# Substitutions in a nanobody designed against a YtzH-like protein

The starting design was a nanobody set against the helices and N-terminus of a YtzH-like protein from Bacillaceae. Every structure and binding outcome described here was computed, not measured.

Target sequence: MPLTYNDQLHIIRDLLQDHYTDCAGSPSECAQIERLAAHLIENGEIHEEVRNILTNINEYSHTGFSHQHLEEHISNHLPHLESWINTIQTHHPY

Starting nanobody: QVQLVESGGGLVQPGGSLRLSCAASGRFSSDEIIDLMAWFRQAPGQGLEAVATIIEGIRSAYYADSVKGRFTISRDNSKNTLYLQMNSLRAEDTAVYYCAAGSFDPDSNQYWGQGTLVTVSS

The two are predicted to dock like this:
Amino acid sequence: MPLTYNDQLHIIRDLLQDHYTDCAGSPSECAQIERLAAHLIENGEIHEEVRNILTNINEYSHTGFSHQHLEEHISNHLPHLESWINTIQTHHPY
Amino acid sequence: QVQLVESGGGLVQPGGSLRLSCAASGRFSSDEIIDLMAWFRQAPGQGLEAVATIIEGIRSAYYADSVKGRFTISRDNSKNTLYLQMNSLRAEDTAVYYCAAGSFDPDSNQYWGQGTLVTVSS
């Protein structure tokens, strides 16, 4: 699909925003966030600070996919989610 | 194998509404990963723009900023049909709208419809 890397970054930001807002999610969402983050890490056009947090986002979603208490996992990461969302918006605004 | 056919385009006045449909027929090859469906548009003399995207396993759809709050993508799995409800249409929404299915990998196979023209004019 001809989604630009900005389109993909905004998709992952919106997914993280859903987790932050709802303090809830699903293993399927975690799997897609993990895939998307891993794909984006390899893109050379992404700002280095965003690439660094994509590594953290990838780990967060990987752990969340298999987590027995996903809502607890999300709740424990609310400050991280907020920081990651803001970092993406700062370097790759709409 | 898989064919995507768009319908529902036409001429509409500013502020009007249209609903685009994308009927999928046939079967994907067992070797293909198809985990997203999307509407793209191309205005005359411009590149393709992703308008709305549904991703398998994700509850929320993604929208371009220019259409957020006005357009809604949805899918009826019983009919294998993707929809785009377009409300509050503006002249800048004038474009050929394409339905597509594929994955994030640009090297993977993709399926495209032929396009349906939407013209927003007084």

Residues are numbered sequentially along each chain, not by an antibody scheme. The nanobody's CDR2 loop lay across the target's helices, from Ile11 and Leu15 to Glu29 and Gln32. CDR1 formed a salt bridge with target Arg35, while CDR3 and the framework held the target's first three residues. This design was the first lead.

1. Asp35Tyr and Phe104Arg replaced the aspartate paired with target Arg35 and the ring resting on target Leu3 and Leu36. In essence, the pair sharply reduced predicted binding. No reliable pose emerged, so the loss of a salt bridge and a hydrophobic contact was only a plausible cause.

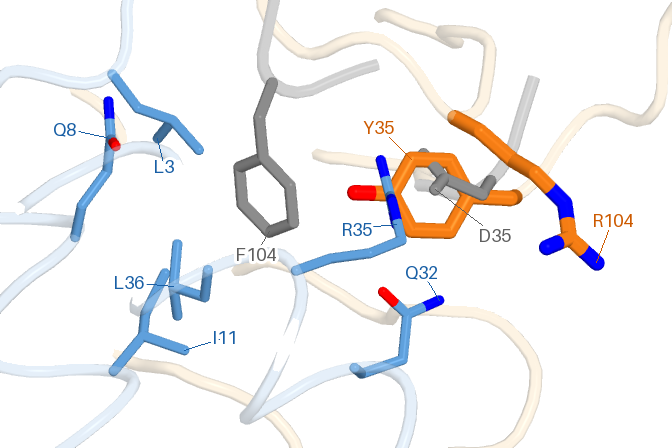
Asp35Tyr and Phe104Arg laid onto the starting pose, with old side chains gray, new ones orange, and target residues including Leu3, Arg35 and Leu36 blue. The close-ups each come from a single predicted structure, whose polar contacts are dashed; the text counts only contacts that most of the models share.

2. Arg59Ile was combined with Gly102Pro. Arg59 had formed salt bridges with target Asp22 and Glu29 and a hydrogen bond to the Ala24 backbone, while Gly102 had grazed target Met1. The variant was expected to bind far more weakly. Pro102 met target Met1 and Pro2, but Ile59 found no stable partner, and nanobody Ser60 lost its hydrogen bond to target Asp18. Either substitution could have been responsible.

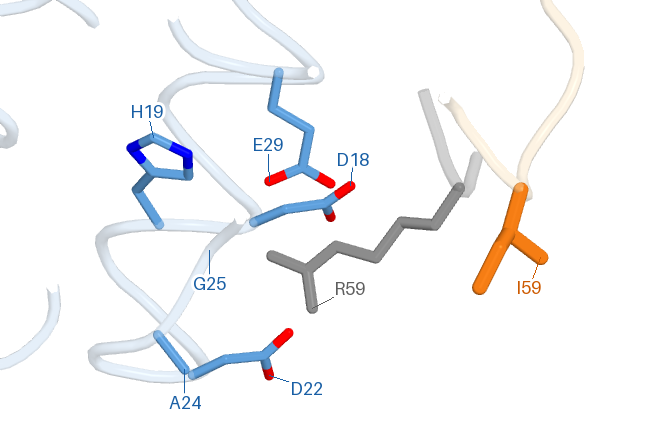
Arg59Ile beside target Asp22, Ala24 and Glu29.

3. Ile55Val and Ile58Val shortened two CDR2 side chains, the first touching target Ile11 and Gln32, the second Leu15, Glu29 and Gln32. The prediction was much stronger binding, and this variant became the current lead. Val55 kept only Gln32, and Val58 kept all three partners. Nanobody Arg59 gained a backbone hydrogen bond to target Glu29, and nanobody Ile33 reached target Arg35. The smaller hydrophobic residues may together have let the loop settle better against the helices.

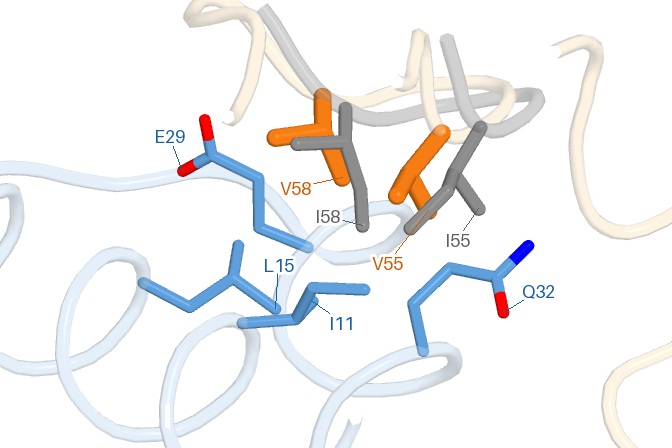
Ile55Val and Ile58Val with target Ile11, Leu15, Glu29 and Gln32.

4. With both valines carried forward, Glu56Tyr and Arg59Asp altered a residue with a backbone hydrogen bond to target Gln32 and the arginine contacting target Asp18, Asp22, Ala24 and Glu29. Their net effect was to reduce modelled binding. Tyr56 kept the bond, but Asp59 made no lasting contact and the nanobody shifted. The acidic patch probably repelled the new carboxylate.

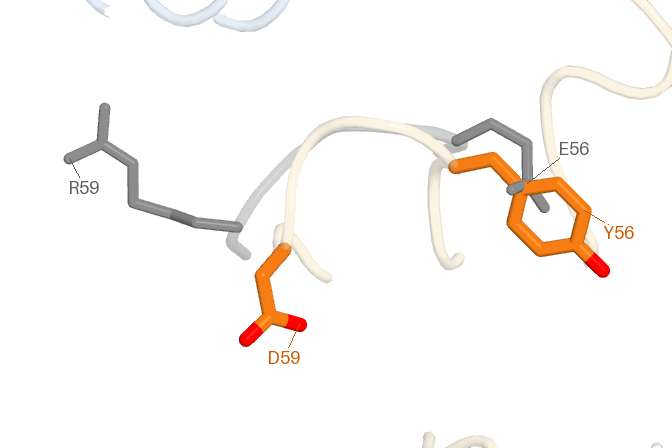
Glu56Tyr and Arg59Asp, with the lead laid onto the variant's pose.

5. Val58Thr and Arg59Lys changed the valine lying on target Leu15, Glu29 and Gln32 and the arginine at the acidic patch. They were expected to weaken binding. Thr58 retained only Glu29, and Lys59 only the Asp22 salt bridge. Both substitutions looked conservative, yet each shed contacts that may have mattered.

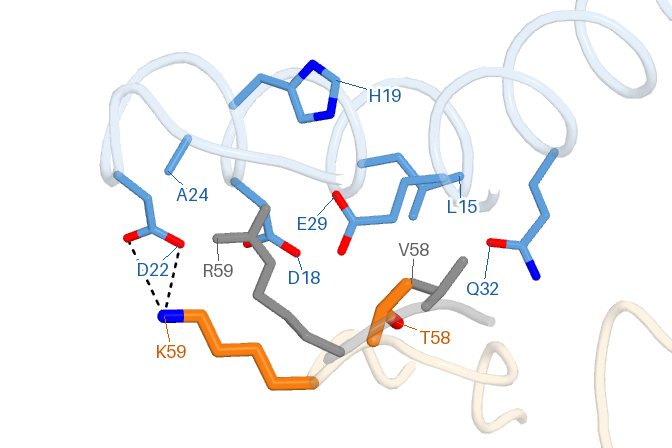
Val58Thr and Arg59Lys near target Leu15, Asp22, Glu29 and Gln32.

6. Arg59Leu replaced the same arginine, and Pro106Val a CDR3 proline that brushed target Met1 and His39. The models suggested weaker binding. Val106 rested on Met1, but Leu59 had no consistent partner and the pose moved. Leucine presumably could not replace the arginine's polar bonds.

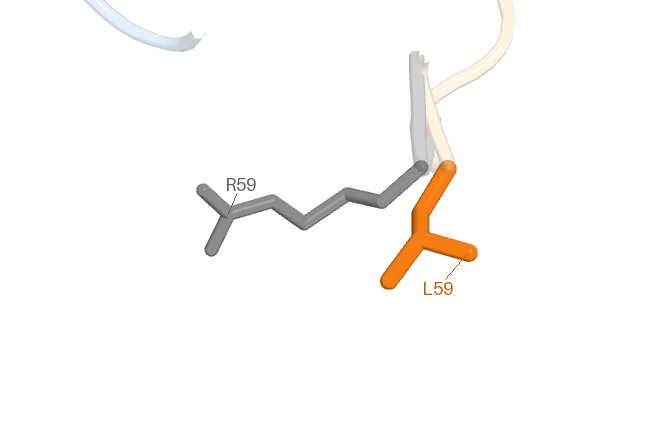
Arg59Leu, with the lead superimposed on the variant's pose.

7. Arg59Trp, made alone, exchanged the partner of target Asp22 and Glu29 for a bulky ring. It greatly reduced predicted binding. Trp59 held no steady contact, and the nanobody shifted as in variants 4 and 6, suggesting that arginine helped fix the current lead's orientation.

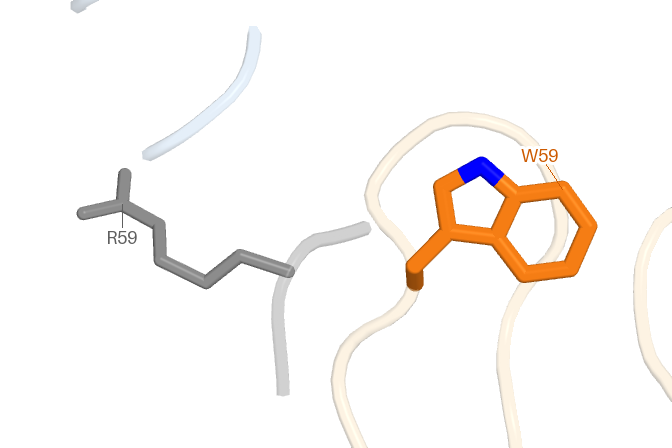
Arg59Trp, with the lead placed on the variant's pose.

8. Ile33Asp and Gly102Ile changed a residue lying against target Arg35 and the glycine near target Met1. They were expected to weaken binding severely. Asp33 formed a salt bridge with Arg35 and Ile102 touched target Pro2, but nanobody Leu36 and Phe40 lost Met1. The same loss had accompanied Gly102Pro, so a larger residue at 102 may have displaced the target's N-terminus.

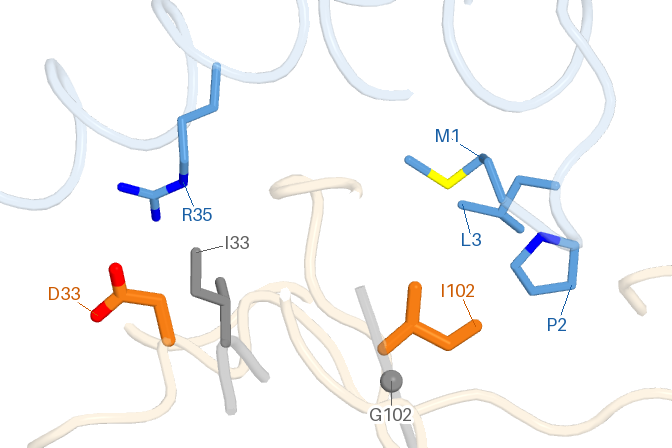
Ile33Asp and Gly102Ile with target Met1, Pro2, Leu3 and Arg35.

9. Tyr62Phe and Phe104His altered two rings, the first on target Ile11 and Asp14, the second on Leu3 and Leu36. The forecast was much weaker binding. Phe62 kept its partners and added target Leu15, while His104 traded Leu3 for target Arg35. The more polar histidine perhaps suited the leucines poorly, although the missing tyrosine hydroxyl could also have contributed.

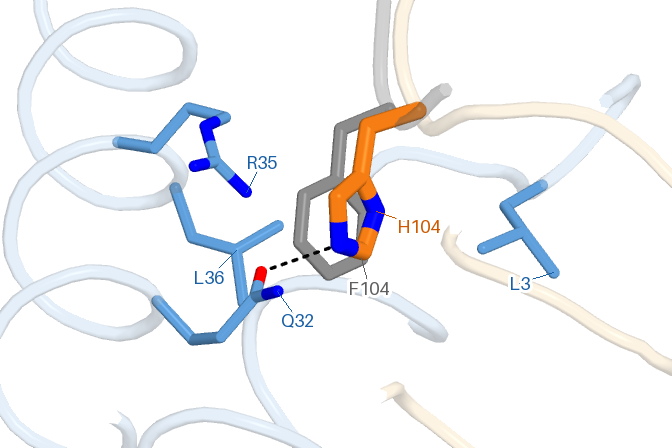
Phe104His among target Leu3, Gln32, Arg35 and Leu36.

10. Tyr62Arg put a positive charge where the ring had met target Ile11 and Asp14. The result was a large fall in computed binding. Arg62 formed a salt bridge with Asp14 and a hydrogen bond to target His10, but both nanobody valines lost target Gln32, and Val58 also lost Glu29. The new bonds apparently did not repay the disturbed packing.

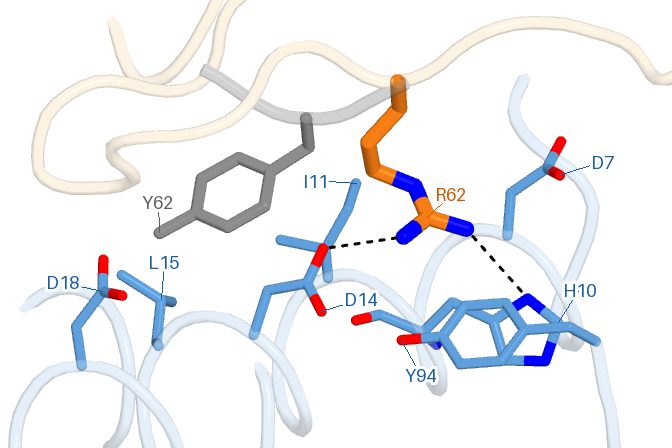
Tyr62Arg beside target His10, Ile11 and Asp14.

11. Val55His replaced the small side chain touching target Gln32. It was expected to weaken binding greatly. The variant could not be placed with confidence, so contacts offered no explanation, though a polar ring may have been too large for the site.

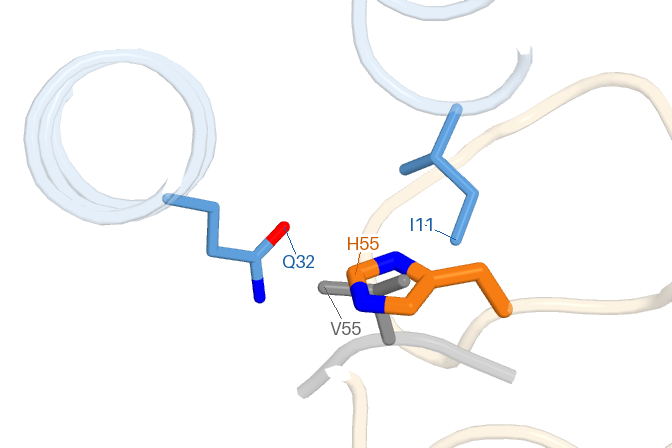
Val55His with target Ile11 and Gln32.

12. Val55Thr and Tyr62Leu changed the valine on target Gln32 and the tyrosine on target Ile11 and Asp14. The calculations pointed to much weaker binding. Thr55 only skimmed the target, Leu62 lay on target Asp7 and Ile11, and nanobody Val58 and Arg59 both lost contacts. CDR2 seemed to have loosened, through either substitution or both.

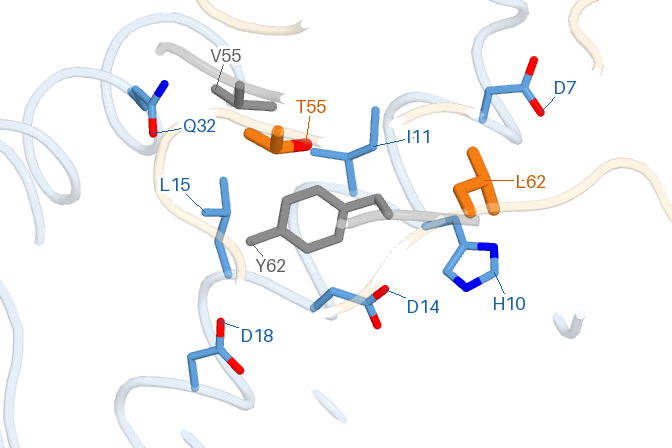
Val55Thr and Tyr62Leu near target Asp7, Ile11, Asp14 and Gln32.

13. Arg59Ile, now alone, removed the arginine bridging target Asp22 and Glu29. Put simply, it reduced predicted binding. Ile59 scarcely reached Glu29, and no contacts were lost elsewhere, which implicated the arginine's own interactions.

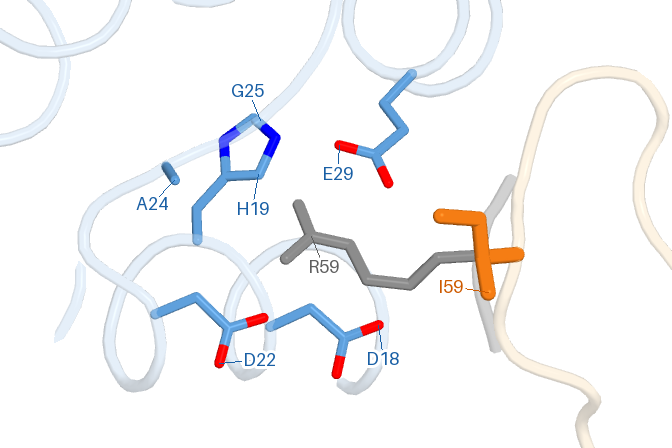
Arg59Ile with target Asp18, Asp22, Ala24 and Glu29.

14. Val55Ile restored the original isoleucine and Glu56Asp shortened its neighbour, at two positions that contacted target Gln32. The pair was expected to weaken binding. Ile55 still touched Gln32, but Asp56 lacked the backbone hydrogen bond. That loss or the added bulk at 55 could have explained the decline.

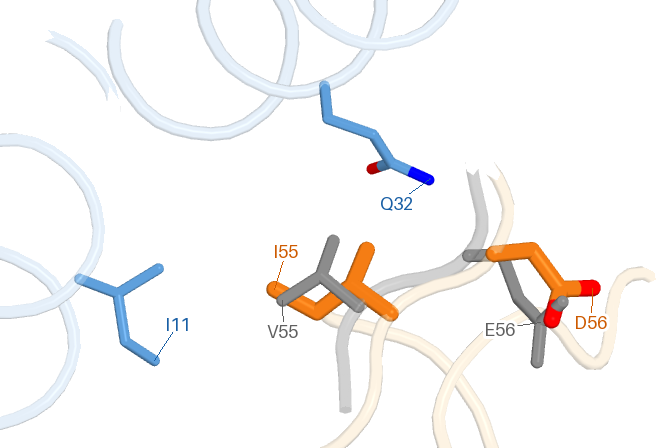
Val55Ile and Glu56Asp beside target Ile11 and Gln32.

15. Arg59Lys, by itself, changed the positive group facing target Asp18, Asp22, Ala24 and Glu29. The prediction was far weaker binding. Lys59 kept only the Asp22 salt bridge, and nanobody Val58 lost target Glu29 and Gln32. Charge alone seemed insufficient, probably because arginine's broad guanidinium group can engage several partners at once. The contacts did not clearly explain why variant 5, which also carried lysine, suffered less.

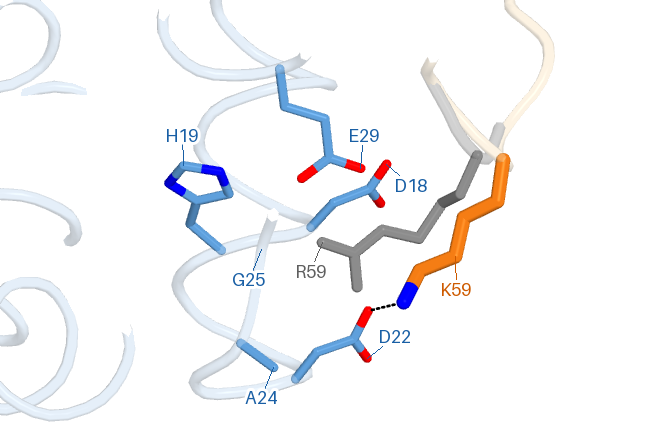
Arg59Lys near target Asp18, Asp22, Ala24 and Glu29.

16. Phe104Trp enlarged the ring on target Leu3 and Leu36. Its effect was to boost predicted binding, and the variant became the current lead. Trp104 kept both leucines and reached target Ile11, Arg35 and His39. It also made a hydrogen bond to target Gln32 and backbone hydrogen bonds with Gln8 and His39. The indole probably filled this site more fully while supplying a hydrogen-bond donor that phenylalanine lacks.

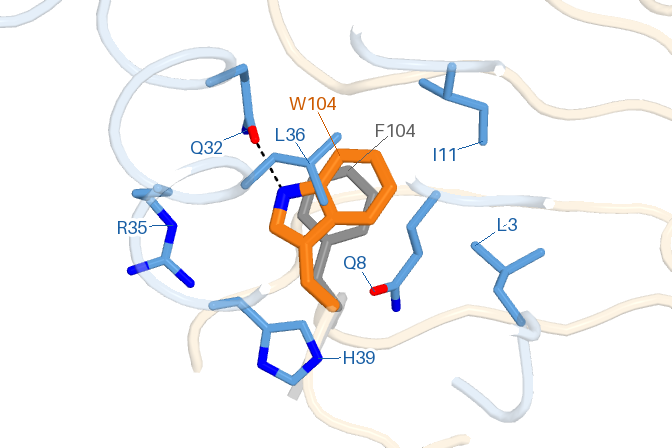
Phe104Trp among target Leu3, Gln8, Ile11, Gln32, Arg35, Leu36 and His39.

17. Ser103Gly removed the side chain from a residue whose backbone was hydrogen-bonded to that of target Met1. It was expected to leave binding about as it was, and the current lead kept serine. Gly103 made the same bond, so the side chain likely contributed little.

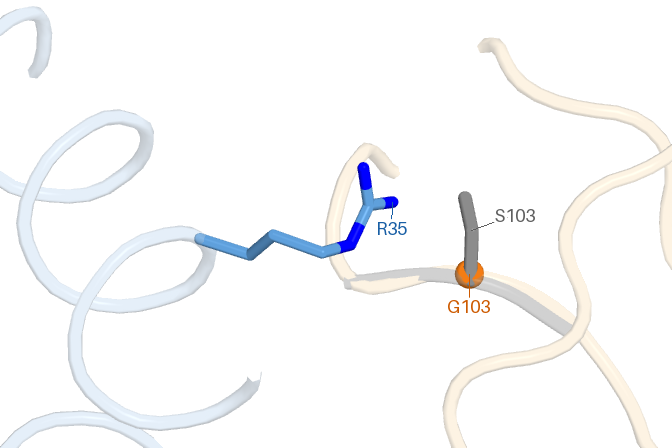
Ser103Gly with target Arg35.

The best design carried Ile55Val, Ile58Val and Phe104Trp. Its interface was modelled with confidence, and it was predicted to bind far better than the starting nanobody.

Final nanobody: QVQLVESGGGLVQPGGSLRLSCAASGRFSSDEIIDLMAWFRQAPGQGLEAVATIVEGVRSAYYADSVKGRFTISRDNSKNTLYLQMNSLRAEDTAVYYCAAGSWDPDSNQYWGQGTLVTVSS

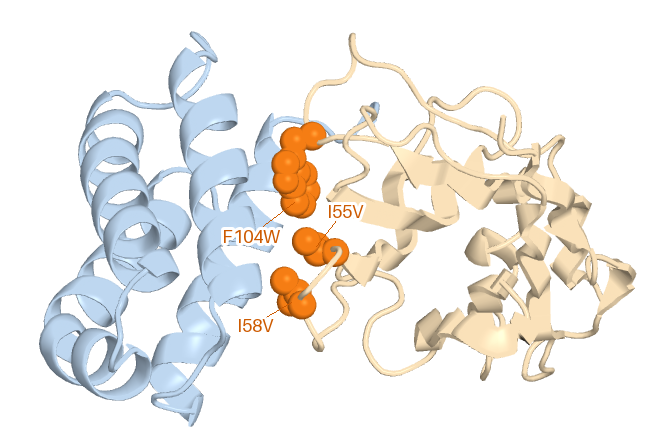
The final complex, with the target pale blue, the nanobody pale orange, and its Val55, Val58 and Trp104 side chains as orange spheres.

Against this target, the predictions favored a large aromatic residue at nanobody position 104, with tryptophan the best tried, and small hydrophobic residues at 55 and 58, where paired valines lay against target Gln32. They favored keeping Tyr62 over target Ile11 and Asp14. They also preferred Arg59 to every replacement, although its bonds to the acidic patch were not among the final model's established contacts, leaving its role there uncertain. Nanobody Asp35 paired with target Arg35, Ser60 bonded to target Asp18, and Leu36, Phe40, Trp112 and the CDR3 backbone held the target's N-terminus.

The predictions disfavored histidine at 55 and arginine at 62. Larger residues at 102, and arginine or histidine at 104, also fared poorly, though these were tried only alongside other substitutions. Overall, the models favored preserving the packing around target Gln32 and Met1 over adding a salt bridge at its expense.